# Substitutions in a minibinder against a Rhizobium DUF982 protein

The target was a DUF982 domain-containing protein from Rhizobium, possibly a single domain of it. Its site was a largely helical surface with flanking loops, where hydrophobic side chains lay among serines and acidic residues.

Target sequence: MLVTSILETELAVLSLSVQSWYRHYKAKPDDKRSEMICSAALDLFNRGHRTQEELTGMLIARFPLATVDIFIAPASPVVH

Starting binder, 76 residues: MMKSREEILKEVLKIAEEEAKKDPSKKKDLEKVKAYVAEGSIKAQREAFRVAAKMASSKKAIAAVLTAYVLFNLLN

A model of the two together, with the target as the first chain:
Amino acid sequence: MLVTSILETELAVLSLSVQSWYRHYKAKPDDKRSEMICSAALDLFNRGHRTQEELTGMLIARFPLATVDIFIAPASPVVH
Amino acid sequence: MMKSREEILKEVLKIAEEEAKKDPSKKKDLEKVKAYVAEGSIKAQREAFRVAAKMASSKKAIAAVLTAYVLFNLLN
């Protein structure tokens, strides 16, 4: 199922999941980092991962702080 | 590097304006977004994001609203 619009409660779940990622890594807020992580959270949500707990855990595992910095920097574009 | 609150609010207004341009039936929702942003309180401005998210009609627009909302909440 492809979500092309979003309910108010779903927006809150997604936002809180990304904020939990920031809290876990104690990362500085950043526009590019937020764009990347929010896109991933939305993709995971569209795949059926609908709880804050599940999304937060998946984001923490997928985007350790070092990998996010590397992905933002163009010198190291490879991602597995 | 992080956008200011003003820049974030301008971004959500731009998204809402683009959505209302695509679909004129969303014109009333656009006016709500404008009114909430103008009201100036954090509570009202969170409502602007909720309305804009409802207006979003593409994955790209939803992602942009979500990103702006996350940044807004990280500032506050």
């Amino acid at each position: 199922m492809l979500v092309t619009s979003i309910l108010e409660t779903e927006l809150a779940v997604l936002s809180l999941s990304v904020q939990s990622w920031y809290r876990h890594y104690k990362a500085k807020p950043d526009d590019k980092r937020s764009e990347m992580i929010c896109s991933a959270a939305l993709d995971l949500f569209n795949r059926g991962h609908r709880t804050q707990e599940e999304l937060t855990g998946m984001l923490i595992a997928r985007f350790p702080l070092a990998t996010v910095d590397i992905f933002i920097a163009p010198a190291s574009p490879v991602v597995h | 590097m992080m956008k200011s609150r003003e820049e974030i609010l301008k971004e959500v207004l731009k998204i809402a304006e683009e959505e209302a341009k695509k679909d004129p039936s969303k014109k009333k929702d656009l006016e709500k977004v404008k009114a909430y942003v103008a009201e100036g309180s954090i509570k009202a401005q969170r409502e602007a994001f909720r309305v804009a998210a409802k207006m979003a009609s593409s994955k790209k627009a939803i992602a942009a609203v979500l990103t702006a909302y996350v940044l807004f909440n990280l500032l506050n």

Binder helix 4 supplied most of the interface, covering target L11, L14, V18, Y22, C38 and L42, while the binder's N-terminal loop met target P29, D30 and D31. All structures and effects on binding described here were computed, not measured in an experiment. Each variant was built on and compared with the best design so far, called the template.

## S57Y

S57Y was predicted to be harmless but no improvement, so the starting design remained the template. The loop serine had only grazed target T4. Tyrosine rested against target S5, while binder I62 lost its contact with T4.

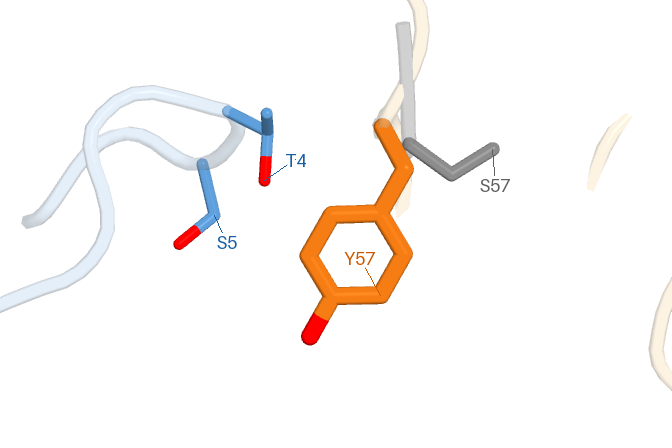
S57Y beside target T4 and S5, with the old side chain in gray, the new one in orange and target residues in blue. These views use one predicted model apiece and draw its polar contacts as dashes; the text goes by what most predictions agree on, which may be fewer bonds.

## E47W/L71R

The calculation was indifferent to E47W/L71R. Tryptophan removed a negative charge near target E8 but hardly reached that residue. In helix 4, L71 had leaned on target D31 and S34, whereas arginine formed a salt bridge with D31 and hydrogen-bonded to its backbone. The better charge pairing brought no net gain.

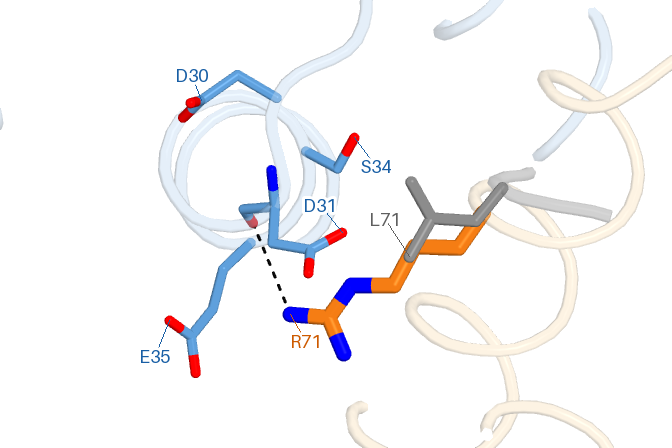
L71R with target D30, D31, S34 and E35.

## M2K/F49S/T67A

M2K/F49S/T67A left predicted binding about the same. Lysine gave up the methionine's packing against target P29, and serine lost the phenylalanine's marginal contact with target L11. Alanine still met target S34, E35 and C38, as threonine had. A new salt bridge from binder K54 to target E8 may have offset the losses.

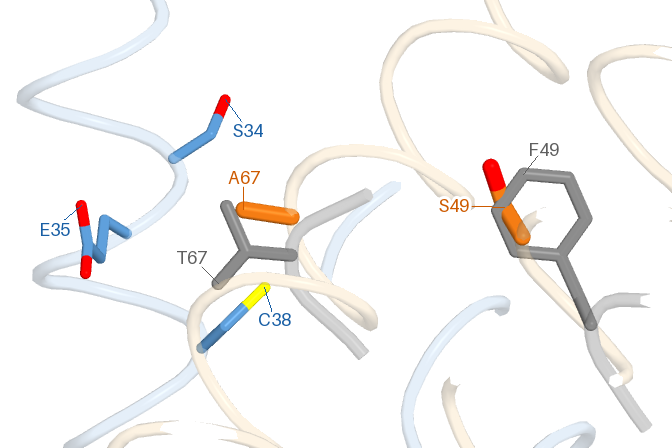
T67A and F49S, shown with target S34, E35 and C38.

## T67M/N73Y

T67M/N73Y was disfavored by the calculation. Methionine reached target D31 and left target C38, while tyrosine exchanged the asparagine's hydrogen bond to target S15 for contact with target Q19. The added bulk on helix 4 may have fitted poorly, but neither substitution was tested alone.

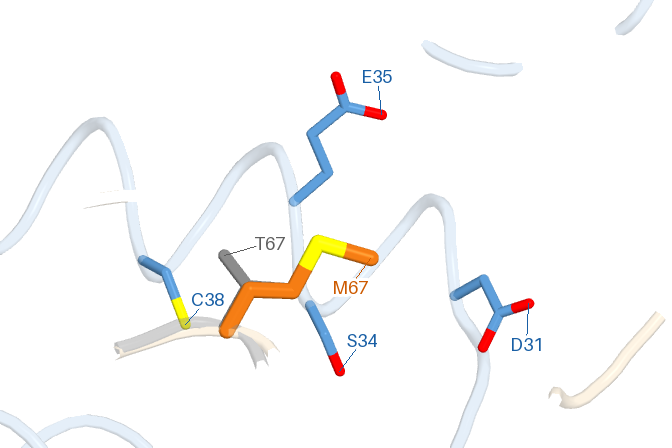
T67M among target D31, S34, E35 and C38.

## K59R/V70I/L74M

The K59R/V70I/L74M variant was predicted to bind much more weakly. Each new side chain kept its target partners: D43 for R59; S15, V18 and C38 for I70; and Y22 and P29 for M74. However, binder M1 and K3 lost backbone hydrogen bonds to target D31, and binder L66 left target S15. Altered shapes at 70 or 74 may have unsettled the seating of helix 4.

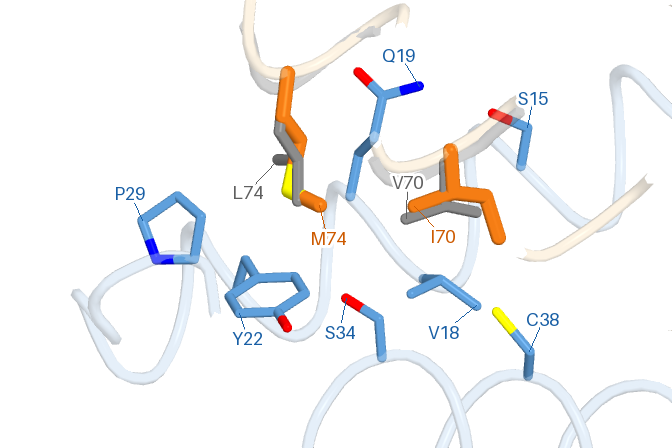
V70I and L74M facing target S15, V18, Y22, P29 and C38.

## S58L/L74I

The calculation strongly disfavored S58L/L74I. Binder S58 had been a loop residue skirting target T4, and L74 had nestled against target Y22 and P29. The variant could not be placed reliably, so no new contacts explain the result. Isoleucine branches closer to the backbone than leucine, which may have suited position 74 poorly.

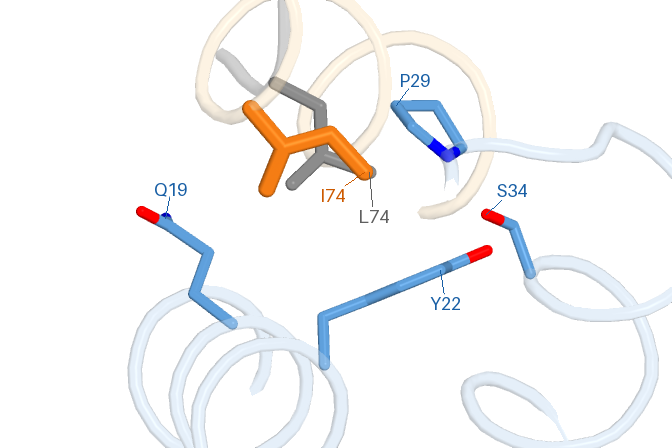
L74I near target Q19, Y22, P29 and S34.

## K59W/T67Y/V70S

K59W/T67Y/V70S was predicted to be harmful. Tryptophan spread over target L2, V3, L42, D43 and N46 but gave up the salt bridge to D43. Tyrosine hydrogen-bonded to target D31, which lost its backbone hydrogen bonds with binder M1 and K3. Serine kept only target V18 of the valine's partners. The new contacts apparently failed to repay these losses.

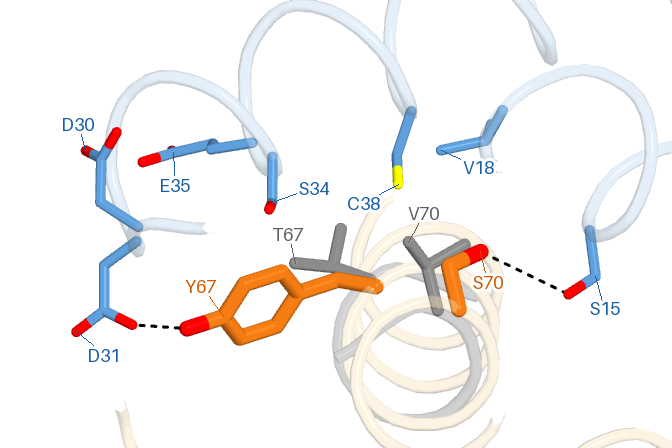
T67Y and V70S with target S15, V18, D31, S34 and C38.

## L66F/L71P/N73H

Far weaker binding was predicted for L66F/L71P/N73H, and no dependable arrangement of the complex emerged. In the template, L66 sat among target L11, L14, S15 and C38, L71 met target D31 and S34, and N73 hydrogen-bonded to S15. Proline could have disrupted helix 4, or phenylalanine could have crowded the hydrophobic patch, but the cause stayed unresolved.

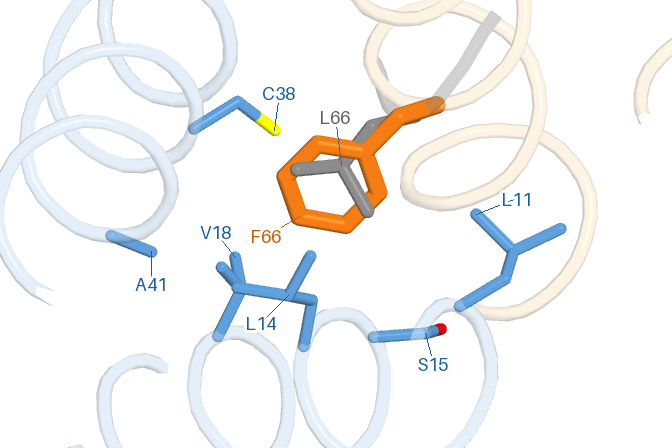
L66F amid target L11, L14, S15, V18 and C38.

## A63M

A63M came out neutral in the calculation. Alanine had scarcely reached target S39 and L42, while methionine lay against both and against target C38. Meanwhile, binder I62 lost target I6 and binder T67 lost C38, suggesting that packing was redistributed more than improved.

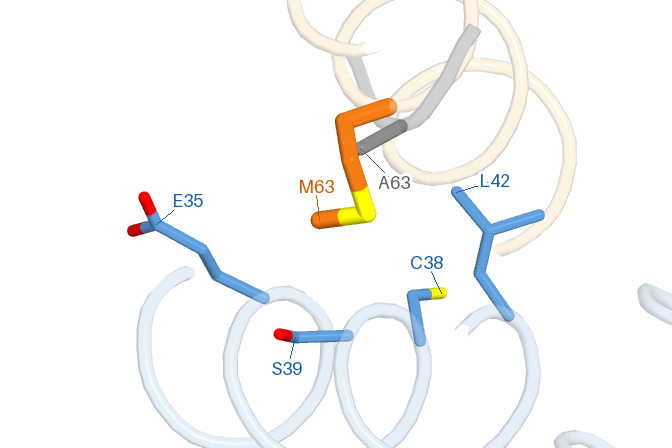
A63M alongside target E35, C38, S39 and L42.

## M2S

M2S was predicted to be harmless. Serine only brushed target P29, where methionine had packed, and binder M1 lost its backbone hydrogen bond with target D31. Together with the M2K-containing variant, this suggested that position 2 did not need a hydrophobic side chain.

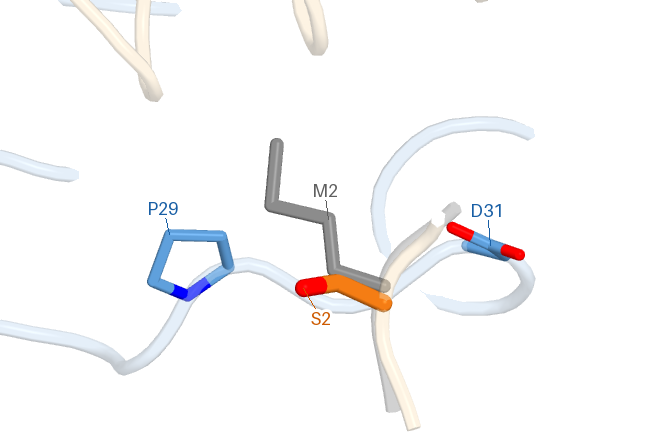
M2S next to target P29 and D31.

## Y69Q

With Y69Q, predicted binding was essentially unchanged. Glutamine kept the tyrosine's contact with target L11 but not with target S15, and binder N73 lost its hydrogen bond to S15. Neither the aromatic ring nor that bond appeared essential.

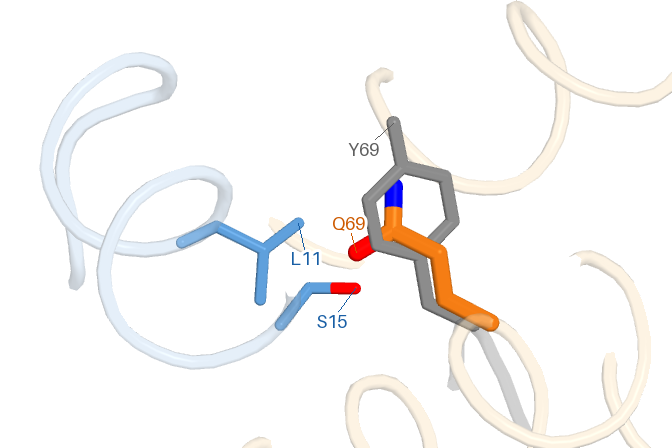
Y69Q opposite target L11 and S15.

## R50V/K59R

R50V/K59R was favored by the calculation and became the template. In helix 3, valine lay against target E8, as arginine had. In helix 4, R59 retained the salt bridge to target D43 and added contact with target L42, although binder M1 lost its backbone bond with target D31. Arginine's reach may suit an acid beside a leucine, but K59R had also appeared in a strongly disfavored combination, and the gain cannot be assigned to either substitution.

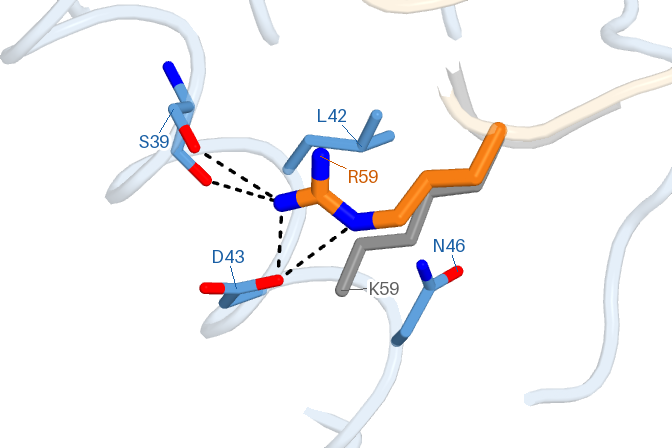
K59R with target S39, L42, D43 and N46.

## T67L/V70H

T67L/V70H was predicted to be very harmful. Leucine kept the threonine's contact with target S34 but lost target E35. Histidine left target S15 and extended to target Q19 and Y22, while the salt bridge from binder K3 to target D31 disappeared. The space beside target V18 and C38 may prefer a compact hydrophobic residue, which would also fit the isoleucine and serine variants.

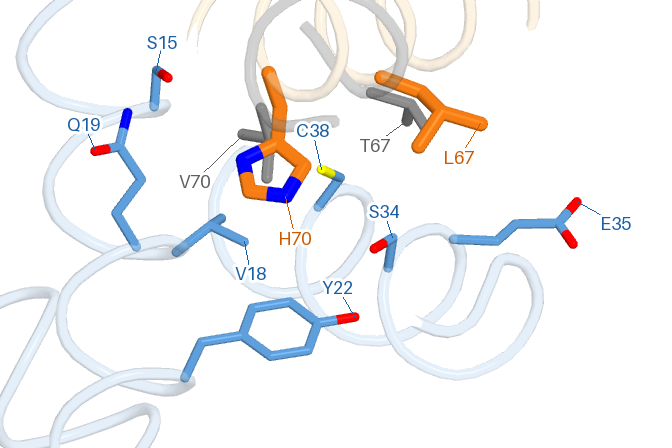
V70H and T67L against target V18, Q19, Y22, S34 and C38.

## K3R/L66D

K3R/L66D was heavily disfavored by the calculation. Arginine kept the lysine's bonds to target D31 and added a salt bridge to target E35. Aspartate, however, abandoned target L11, L14, S15 and C38 for I6 and L42 as the binder shifted. The cost of burying a charge in that hydrophobic patch was the likely cause.

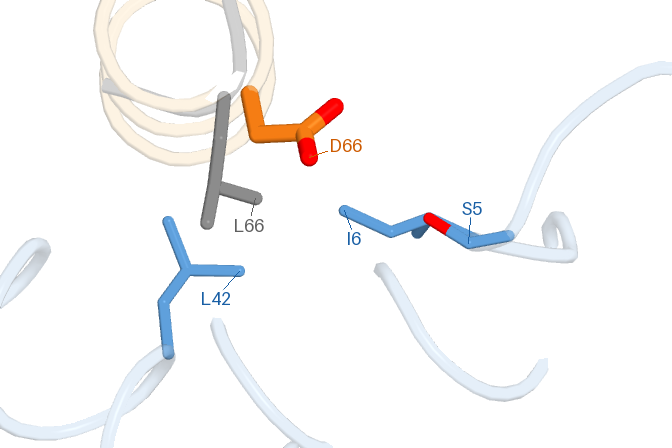
L66D near target S5, I6 and L42, with the old binder overlaid on the new pose.

## M1S

The M1S variant was predicted to bind more tightly and was carried forward. In the template, methionine had made only glancing contact with target D31. With serine, residue 1 formed backbone hydrogen bonds to target D30 and D31. The smaller side chain may have let the terminus settle against this acidic stretch.

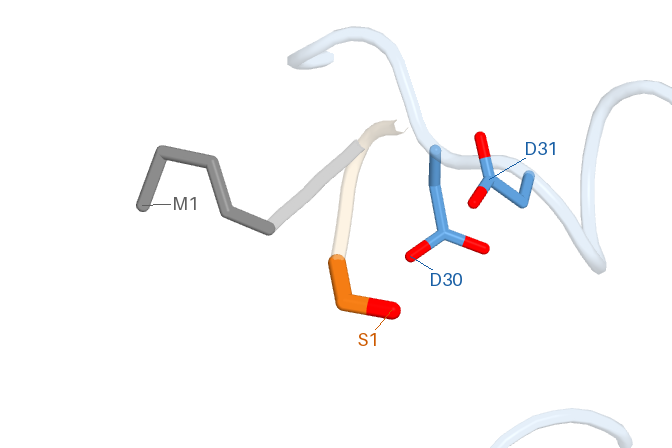
M1S beside target D30 and D31.

## L13I/A63L/A68L

L13I/A63L/A68L was predicted to be helpful and became the template. Leucine at 63 covered target C38, S39 and L42, where alanine had just skimmed L42. Binder T67 lost C38, and binder N73 moved from target S15 to Q19. Positions 13 and 68 made no consistent target contact before or after, but could have affected the binder's fold. Since methionine at 63 had reached the same residues without benefit, either leucine's shape or the accompanying substitutions may have mattered.

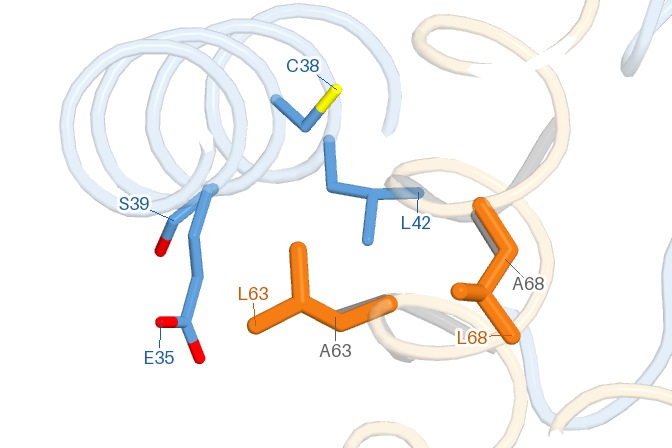
A63L and A68L, shown with target E35, C38, S39 and L42.

## K3R/A56Y

Weaker binding was predicted for K3R/A56Y, and it was not kept. Arginine preserved the backbone hydrogen bond and salt bridge to target D31, and tyrosine, like the loop alanine, stayed at the fringe of target T4 and S5. Binder A53 lost target L11 and binder N73 lost target Q19, but contacts at the substituted positions did not explain the result.

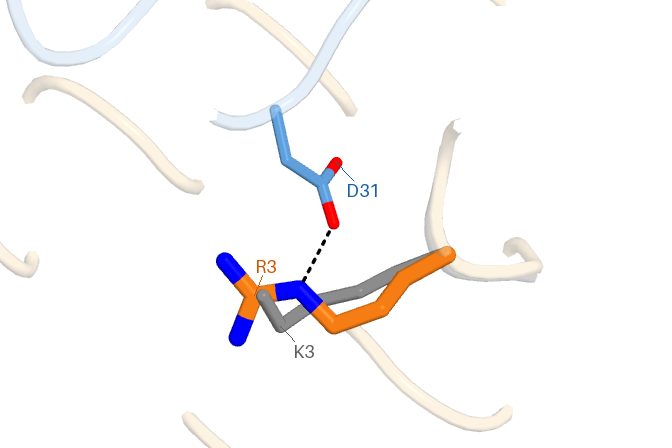
K3R with target D31.

## M1S/L13I/R50V/K59R/A63L/A68L

The best design overall combined these substitutions. The calculation favored it by a wide margin over the start, and its interface was predicted with confidence.

Final sequence: SMKSREEILKEVIKIAEEEAKKDPSKKKDLEKVKAYVAEGSIKAQREAFVVAAKMASSRKAILAVLTLYVLFNLLN

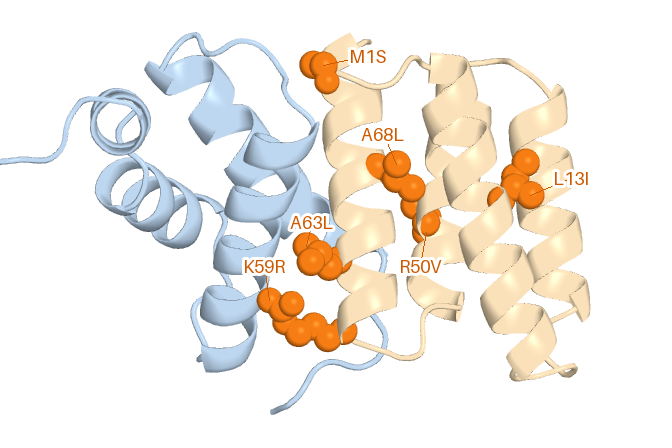
The whole final complex, with the target in pale blue, the binder in pale orange and side chains that differ from the start as orange spheres.

## What the target wanted from a binder

The predictions favored an aliphatic face on binder helix 4: I62 against target V3, T4, S5 and L42; L63 over target C38, S39 and L42; L66 at target L11 and L14; a compact V70 at target V18; and L74 against target Y22 and P29. Around that face, they favored positive residues opposite acids, with binder R59 at target D43 and K3 at target D31, and a small serine at position 1 bonding through its backbone. Binder positions 2, 57 and 69 tolerated the individual substitutions tried.

The predictions argued against a charge or ring at 66, proline within helix 4, larger residues at 67, replacement of V70 or L74, and arginine at 3. Each of these cautions came from variants with several substitutions, so individual blame remained uncertain.